Side-chain requirements of a minibinder directed at LolD

The starting design is a largely helical minibinder of 84 residues, and the modelling finds no reliable way to seat it on its target, the lipoprotein-releasing system ATP-binding protein LolD. All structures and effects on binding described here are inferred by computation, not observed in experiments.

Target sequence: MEQQQGAEDVPVIYLHEIKRQYLQGEVPLTILDGAKLALWAGQSVALVAPSGSGKSTLLHIAGLLEAPDSGEVYVNGAPTSQLPDIERTQLRRTDIGFVYQSHRLLPEFSALENVMLPQMIRGLKKSESVKRAKEILGYLGLGDRITHRPAELSGGEQQRVAIARAVANAPRVLFADEPTGNLDPHTADHVFQALMQLVKATRVSMLIATHNMELAGRMDRRVSLSDGQVVELE

Starting binder sequence: RWSEVRRKASAHLTDPIDLDLDDLIIKKLKARPDAVLSDDNYQDVLDSDADGDDDDDDLNELLRRISPRRVRRLFQPVERAAHQ

In silico complex, binder last:
């Protein structure tokens, strides 16, 4: 089957010639050197690369958490480099979700409250936020756990709450940085299946940084980093 | 500067919710008409609900439950950077 992109389609995320270099003292460390990547609605993409290759830097730049030194990040076809901080923050709230290897759930809040919070920050009423959070947590198999705080949840349950929180505002793209890397293989497969079901159900675009080749093989595309550039894999 | 702190610590601070929480705390503290913000009083300013009739009462209740350490971290780097 031939993969084709229509000329009228707009990627959810487009990275155009992204450069990023860190300095440690006077020694440059080039992380990205003209990186180019398009992410499409309903598409799951595995970013497969060794530790220290720049995977997290790529995700953070694509997710508007870190500015590139040069190049452009487009969200739904619109450039972002000239946006005021307020507008960039609004894009992150409405369009972008993140899941990390080590969850960052707020320990003061229950699973339900952790998923409610991004919705209330966005301006939804508490009653609407509760209803949506219960639906998402129920979809992820956590309906009996919604009142539990992170310390009362297993690692796999914590990660599914983090996924629920990341998608609470119905983002157009989800970035996941080694989302199963701290989990035993059985639990990792369950969390991965939850991510893939979300892509199918919501048409969220997904970029998952992972070194797990079995999971990468089950996604729509695989890309890697080579000499600071994004390369397509078979 | 705030952008410098974000850039240097981004891999460790990196859930966008944390950035949103920091922005909301700053907005809330700046809206206090009687606030003289310093290391000595920002906890008291945050802990006091200045008017109690904010349209976002439910969100404000959640914000008051946020760890005090998060608030203190926000202000400490700014004071150090304010040297001549």
């Amino acid at each position: 089957m031939e993969q084709q992109q229509g000329a009228e389609d707009v990627p959810v995320i487009y990275l155009h010639e992204i450069k990023r270099q860190y300095l440690q003292g006077e020694v440059p460390l080039t992380i990205l050197d003209g990186a180019k990547l398009a992410l499409w609605a309903g598409q799951s993409v595995a970013l497969v690369a060794p530790s220290g290759s720049g995977k997290s830097t790529l995700l953070h730049i694509a997710g508007l958490l870190e500015a590139p030194d040069s190049g452009e990040v487009y969200v739904n076809g619109a450039p972002t480099s000239q946006l005021p901080d307020i507008e960039r923050t609004q894009l992150r709230r409405t369009d972008i979700g993140f899941v990390y290897q080590s969850h960052r759930l707020l320990p003061e809040f229950s699973a339900l409250e952790n998923v409610m919070l991004p919705q209330m920050i966005r301006g939804l009423k508490k009653s609407e936020s509760v209803k949506r959070a219960k639906e998402i947590l129920g979809y992820l198999g956590l309906g009996d756990r919604i009142t539990h705080r992170p310390a009362e949840l297993s690692g796999g349950e914590q990660q599914r709450v983090a996924i629920a929180r990341a998608v609470a505002n119905a983002p157009r793209v989800l970035f996941a940085d080694e989302p199963t890397g701290n989990l035993d293989p059985h639990t990792a497969d369950h969390v991965f299946q939850a991510l893939m079901q979300l892509v199918k159900a919501t048409r969220v675009s997904m970029l998952i940084a992972t070194h797990n080749m079995e999971l990468a093989g089950r996604m729509d595309r695989r890309v890697s980093l080579s000499d600071g550039q994004v390369v397509e894999l078979e | 500067r705030w952008s410098e702190v974000r850039r240097k610590a981004s891999a460790h601070l990196t859930d966008p919710i944390d950035l949103d929480l920091d922005d909301l705390i700053i907005k809330k503290l700046k809206a206090r008409p009687d606030a003289v913000l310093s290391d000595d009083n920002y906890q008291d300013v945050l802990d006091s609900d200045a008017d109690g009739d904010d349209d976002d009462d439910d969100l404000n209740e959640l914000l008051r439950r946020i760890s005090p350490r998060r608030v203190r971290r926000l202000f400490q780097p700014v004071e150090r950077a304010a040297h001549q």

Each round applies one or more substitutions to the best binder so far, termed the parent sequence, and compares the variant with it.

1. It seems that L21I+D56N, when placed in the starting design, is favorable to predicted binding. The binder now adopts a defined position, with Ile21 of its second helix resting against target Leu106 and Leu117. Binder Asn56, in the fourth helix, makes no persistent contact. A branched aliphatic side chain plausibly suits the two leucines, but its contribution cannot be separated from the removal of a charge at position 56. The variant becomes the parent sequence.

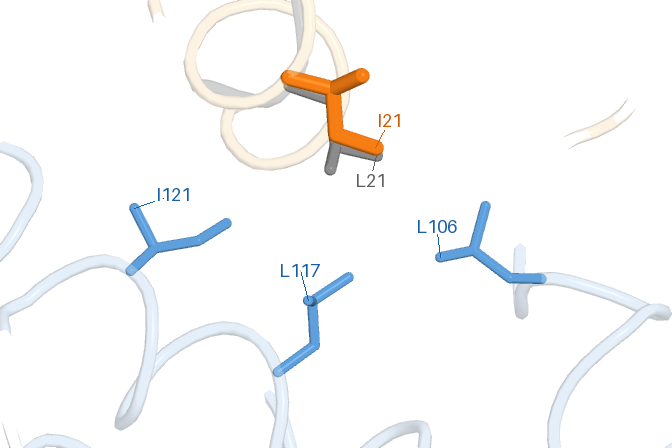
L21I, with the old side chain in gray, the new one in orange, and target Leu106, Leu117 and Ile121 in blue. Each close-up shows one of several predicted models, with close polar atoms joined by dashes; the description keeps to bonds found in a majority of the models.

2. As far as binding the target goes, L24V+K30A+P77L is predicted to be beneficial. In the binder's second helix, Leu24 lies against target Ile121, whereas the shorter valine only grazes Ile121 and Arg93. Binder positions 30 and 77 have no lasting contact before or after. The gains appear elsewhere: binder Ile17 meets target Arg165, and binder Leu62 and Ile66 reach target Phe109. This suggests an adjusted fit, although no single substitution can be credited. All three are carried forward.

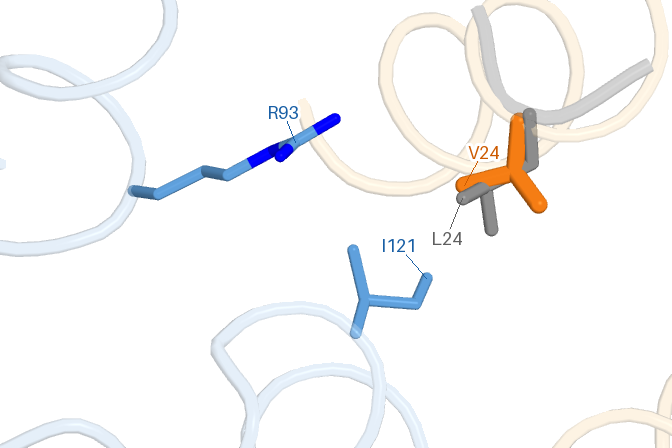
L24V beside target Arg93 and Ile121.

3. It seems from the modelling that the D20A+I21L variant binds the target far more strongly than the parent sequence. Binder Asp20 touches target Ile121 and forms a salt bridge with Arg93; alanine keeps only the Ile121 contact. Binder position 21, a leucine once more, leaves target Leu106 and Leu117 and merely brushes Ile121, so its earlier packing appears dispensable. Binder Asp15 and Pro16 also lose contacts, but Arg7 gains target Asp85, Asp23 gains target Thr89, and the Ser67 backbone hydrogen-bonds to target Glu108. One reading is that a small nonpolar residue beside Ile121 lets the binder settle more favorably as a whole. Both substitutions are kept.

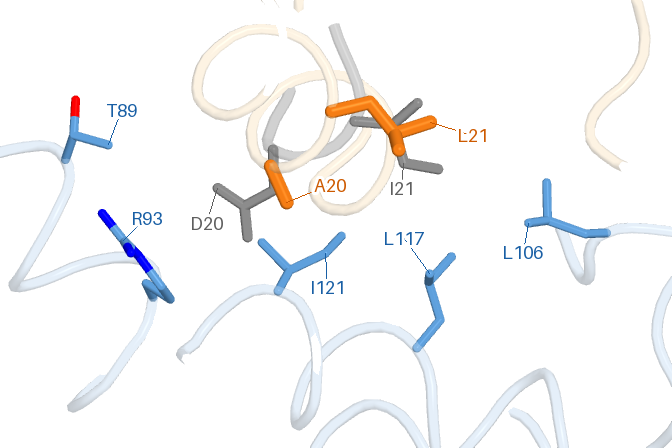
D20A+I21L with target Thr89, Arg93, Leu106, Leu117 and Ile121.

4. The computed effect of D47A on binding is positive. This position lies in the binder's third helix, and neither aspartate nor alanine engages the target consistently, so the contacts do not explain the result. The greater helix propensity of alanine may help indirectly. Ala47 enters the parent sequence.

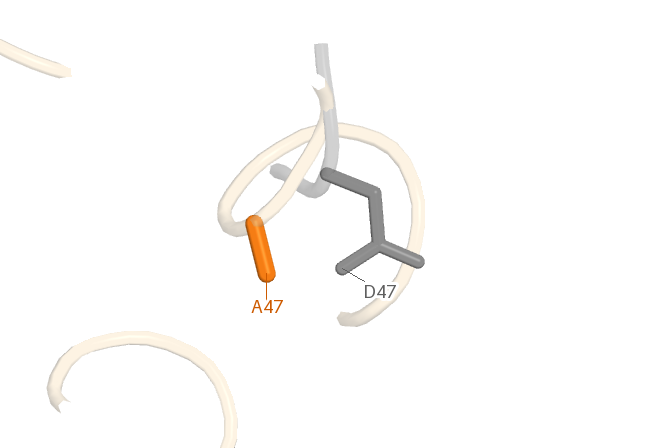
D47A, with no target residue near enough to be drawn.

5. Predicted affinity for S3D+I17Y+R65Q is severely compromised. Binder Ile17, in the second helix, sits among target Leu106, Pro118 and Arg165; tyrosine keeps Arg165 but exchanges the others for packing and a backbone hydrogen bond at target Phe98. In the binder's fourth helix, Gln65 retains target Phe109, but loses the arginine's hydrogen bond to the Glu108 backbone and replaces its salt bridge to Glu113 with a hydrogen bond. Binder position 3 loses a faint contact with target Asp85. Disturbed aliphatic packing and the missing charge pair are both plausible causes, and the parent sequence is retained.

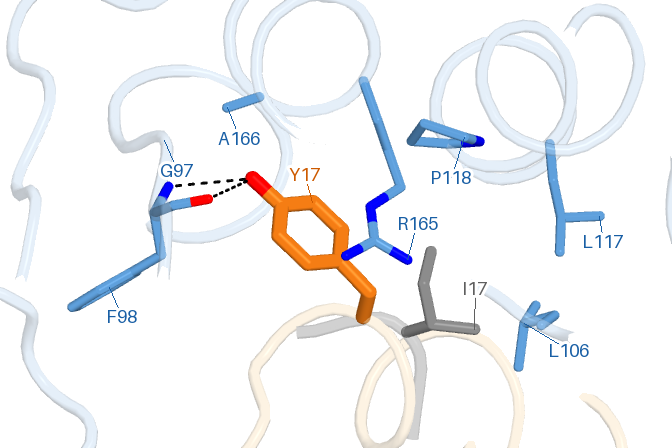
I17Y among target residues including Phe98, Leu106, Pro118 and Arg165.

6. When placed in the parent sequence, S3D+V45F seems favorable to modelled binding. Where Ser3 of the binder's first helix scarcely reaches target Asp85, aspartate lies against Pro84 and Asp85 and hydrogen-bonds to the backbone of Asp85 and Ile86. A carboxylate suits the exposed amide groups at the start of a helix, which may explain its place beside an acidic residue. Binder Arg7 loses its salt bridge to Asp85, and position 45 has no regular target partner in either form. Asp3 makes none of these bonds in round 5, so its role apparently depends on the rest of the binder. Both substitutions are adopted.

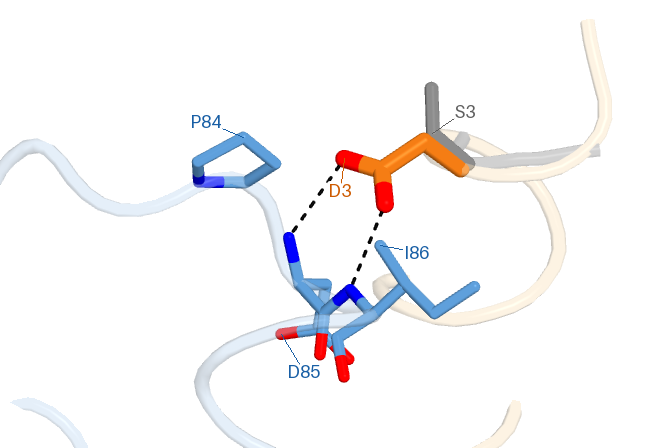
S3D with target Pro84, Asp85 and Ile86.

7. For binding to the target, D3P+L59D is predicted to be highly detrimental. The variant cannot be placed on LolD with confidence. Proline lacks the carboxylate with which binder Asp3 holds the target backbone, while L59D puts a charge in the fourth helix where leucine covers target Met120 and Ile121. Burying a carboxylate against nonpolar side chains is generally costly, but either change could be responsible. Neither is kept.

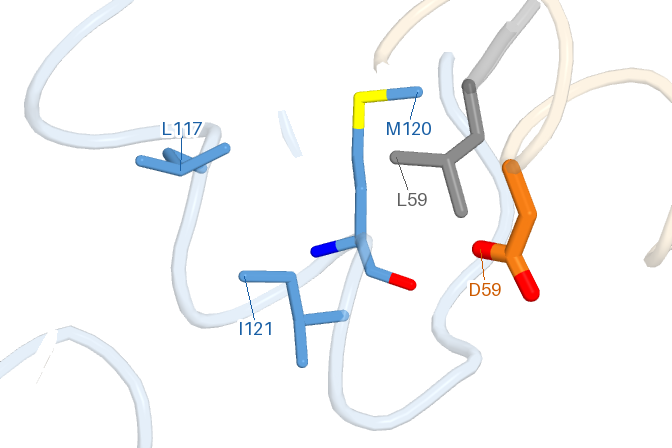
L59D with target Leu117, Met120 and Ile121.

8. The L19E variant is expected to bind the target far less strongly than the parent sequence. Leu19, in the binder's second helix, only skims target Leu65 and Arg92, whereas glutamate forms a salt bridge with Arg92 and a hydrogen bond with Thr89. Meanwhile binder Asp15 gains target Tyr100 and Arg165, binder Pro16 gains target Leu65, and binder Asp3 loses its hold on target Pro84 and Asp85. The new polar bonds thus seem to come with a shift that costs more than they provide. The parent sequence stands.

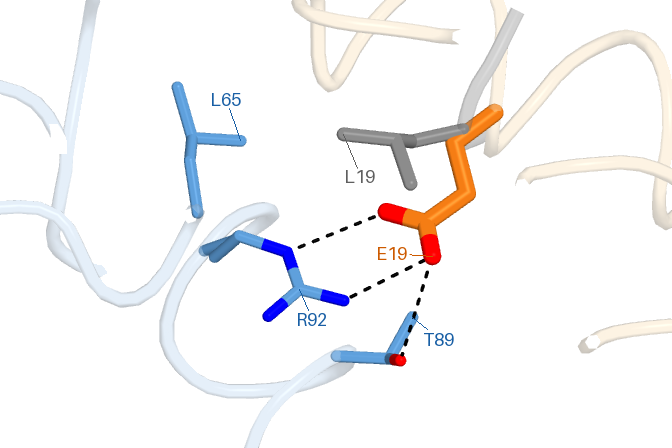
L19E with target Leu65, Thr89 and Arg92.

9. The predicted effect of I17R+L62K on binding is strongly negative. In the parent sequence, binder Ile17 contacts target Leu106, Leu117 and Arg165, and Leu62 of the fourth helix contacts target Glu113, Leu117 and Met120. With both made basic, no dependable binding position emerges. Two charges probably suit the nonpolar surroundings of Leu117 poorly, and target Arg165 may also repel the new arginine. The pair is discarded.

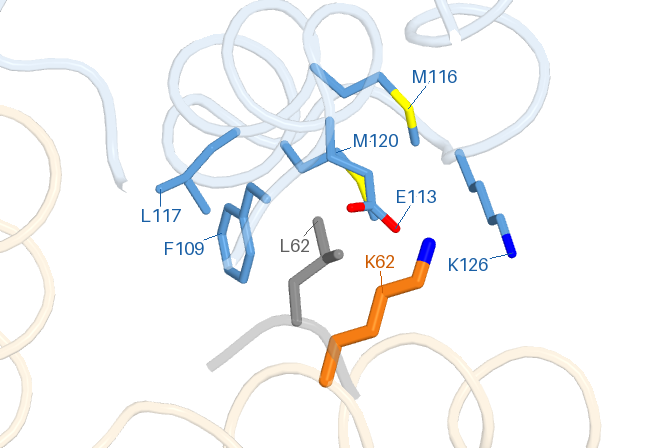
L62K, with the variant laid onto the earlier design's pose, near target residues including Phe109, Glu113, Leu117 and Met120.

10. Computed affinity for I17E is greatly compromised. Binder Glu17 forms a salt bridge with target Arg165 but gives up the isoleucine's contacts with Leu106 and Leu117, while binder Asp15 gains target Arg104. This single substitution isolates position 17, and suggests that a complementary charge cannot replace nonpolar packing there, in keeping with the tyrosine and arginine variants. Ile17 stays.

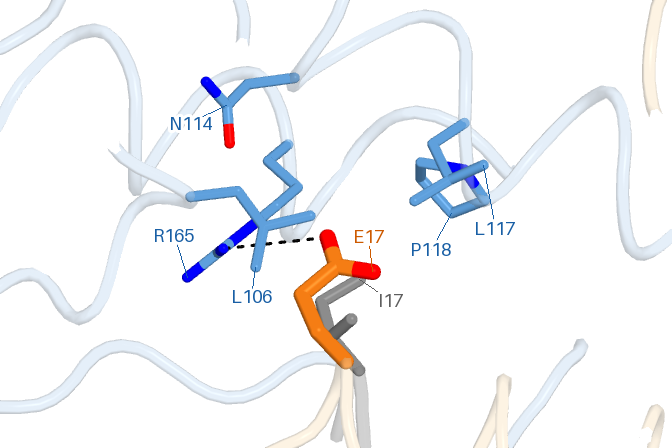
I17E with target Leu106, Asn114, Leu117, Pro118 and Arg165.

11. It seems that D55Y+D58Y+L62Y, introduced into the parent sequence, is very unfavorable to predicted binding. All three positions lie in the binder's fourth helix. Tyr55 forfeits the salt bridge to target Lys125, Tyr58 keeps target Lys126 and adds Met120, and Tyr62 trades target Leu117 for Phe109. As in round 8, binder Asp15 and Pro16 gain contacts while Asp3 loses them. Added bulk may displace the binder, and removing acids beside two target lysines may add to the cost. None is carried forward.

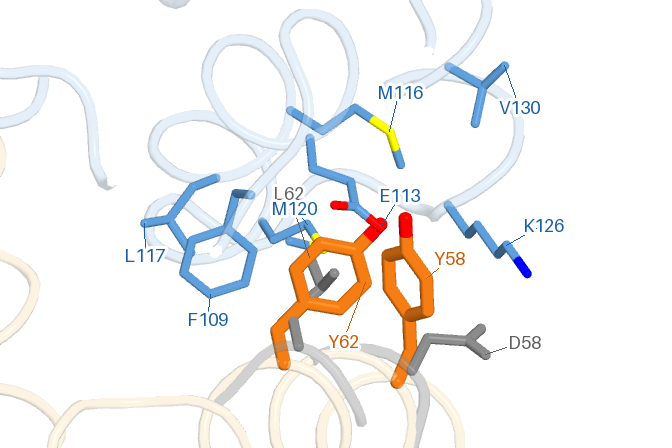
D58Y+L62Y among target residues including Phe109, Glu113, Leu117, Met120 and Lys126.

12. As far as modelled binding goes, D3R+D18L is markedly detrimental. Binder Arg3 only grazes target Asp85 and cannot accept the hydrogen bonds that aspartate receives from the target backbone. Neighboring binder Arg6 and Arg7 lose contacts in the same region. Binder Leu18 newly reaches target Leu106, and binder Thr14 and Asp15 gain packing against target Tyr100, but these additions apparently fail to offset the loosened first helix. The parent sequence is unchanged.

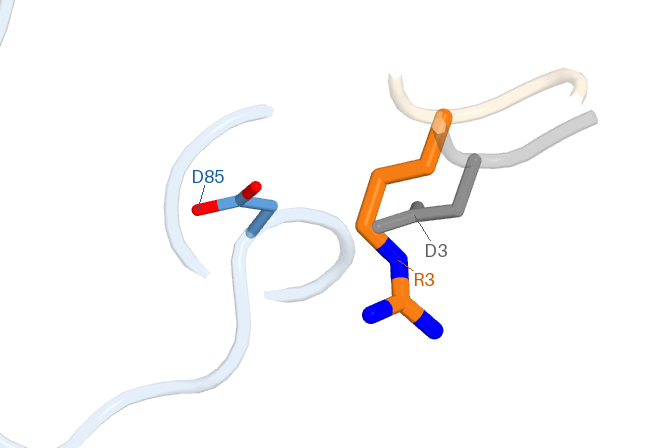
D3R beside target Asp85, with the old binder laid onto the new pose.

13. The L59G+S67E variant is predicted to bind much less strongly than the parent sequence. It has no well-defined position on the target. Glycine removes the side chain with which binder Leu59 covers target Met120 and Ile121, and tends to destabilize helices. Binder Ser67, in a loop, bonds to target Glu108 through its backbone, so glutamate there could bring like charges together. The two effects cannot be separated, and both substitutions are dropped.

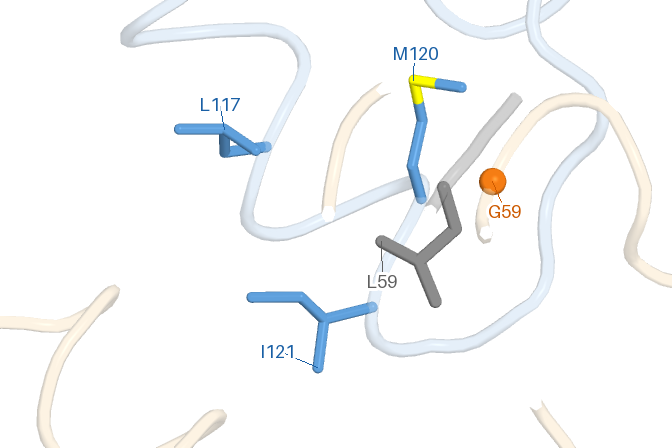
L59G with target Leu117, Met120 and Ile121.

14. The effect of R6L+R65Y on computed binding is sharply negative. Binder Arg6 lies against target Asp85 and Ile86, whereas leucine holds neither. Binder Tyr65 preserves contact with target Phe109 but loses the Glu113 salt bridge and the hydrogen bond to the Glu108 backbone, as glutamine does in round 5. Binder Asp3 again loses contacts as Asp15 and Pro16 gain them. Both arginines sit beside acidic target residues, which probably favor their charge, and both remain in the parent sequence.

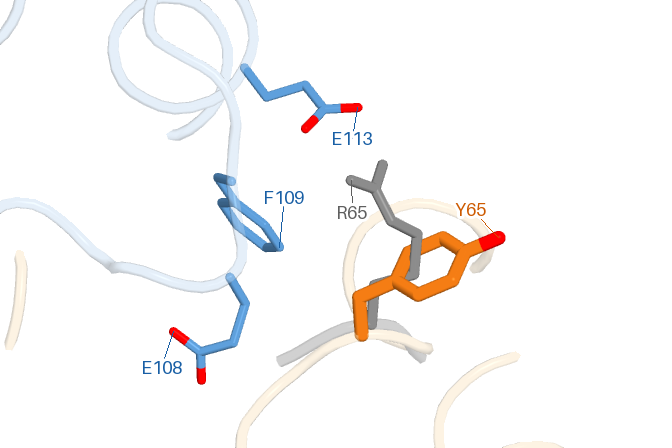
R65Y with target Glu108, Phe109 and Glu113.

15. Expected affinity for D3K+R6V is heavily compromised. Binder Lys3 still touches target Asp85 but makes none of the aspartate's backbone hydrogen bonds, and Val6 has no stable contact. Further away, binder Asp23 loses target Thr89 and binder Arg70 loses target Leu106. Together with round 12, this suggests that accepting hydrogen bonds at position 3 matters more than complementing the charge of Asp85, although neither round isolates that position. The variant is set aside.

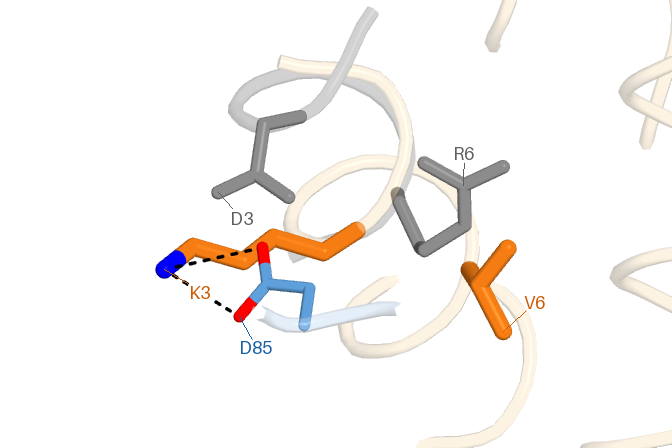
D3K+R6V beside target Asp85, with the old binder laid onto the new pose.

The best design overall is the product of round 6. It differs from the start by S3D+D20A+L24V+K30A+V45F+D47A+D56N+P77L, has a confidently modelled interface, and is predicted to bind far better.

Final binder sequence: RWDEVRRKASAHLTDPIDLALDDVIIKKLAARPDAVLSDDNYQDFLASDADGDDDNDDLNELLRRISPRRVRRLFQLVERAAHQ

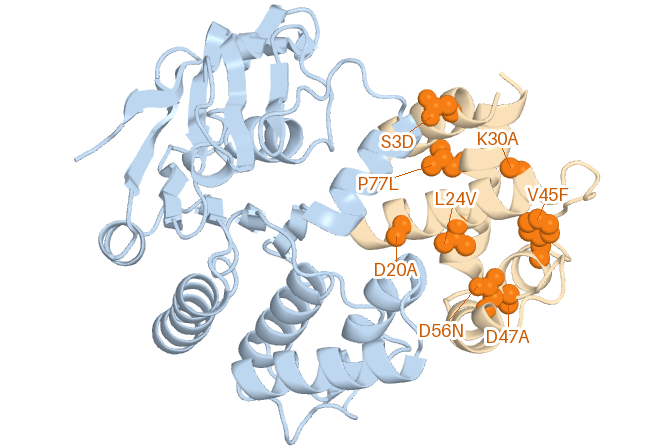
The final complex, with the target in pale blue, the binder in pale orange, and side chains that differ from the start as orange spheres.

The predictions favor a binder that covers the nonpolar surface formed by target Leu106, Phe109, Leu117, Met120 and Ile121 with aliphatic side chains. Binder Ile17, Leu59, Leu62 and Ile66 fill this role, with the compact Ala20 and Val24 beside target Ile121. Around this center they favor specific polar partners: binder Asp3 at the backbone of target Asp85 and Ile86, supported by binder Arg6 and Arg7, and binder Arg65 at target Glu108 and Glu113. Binder Asp23 and Asp55 pair with target Arg93 and Lys125, respectively, and the binder's Ser67 backbone bonds to target Glu108.

The predictions disfavor glutamate at binder positions 17 and 19 most directly, since each is tested alone. On the less specific evidence of combined substitutions, they also disfavor charge or aromatic bulk at 17 and 62, aspartate or glycine at 59, a basic residue or proline at 3, tyrosines at 55 and 58, and loss of the arginines at 6 and 65. A new salt bridge is predicted to be a poor exchange when it costs the central nonpolar packing or the first helix's hold on the target backbone.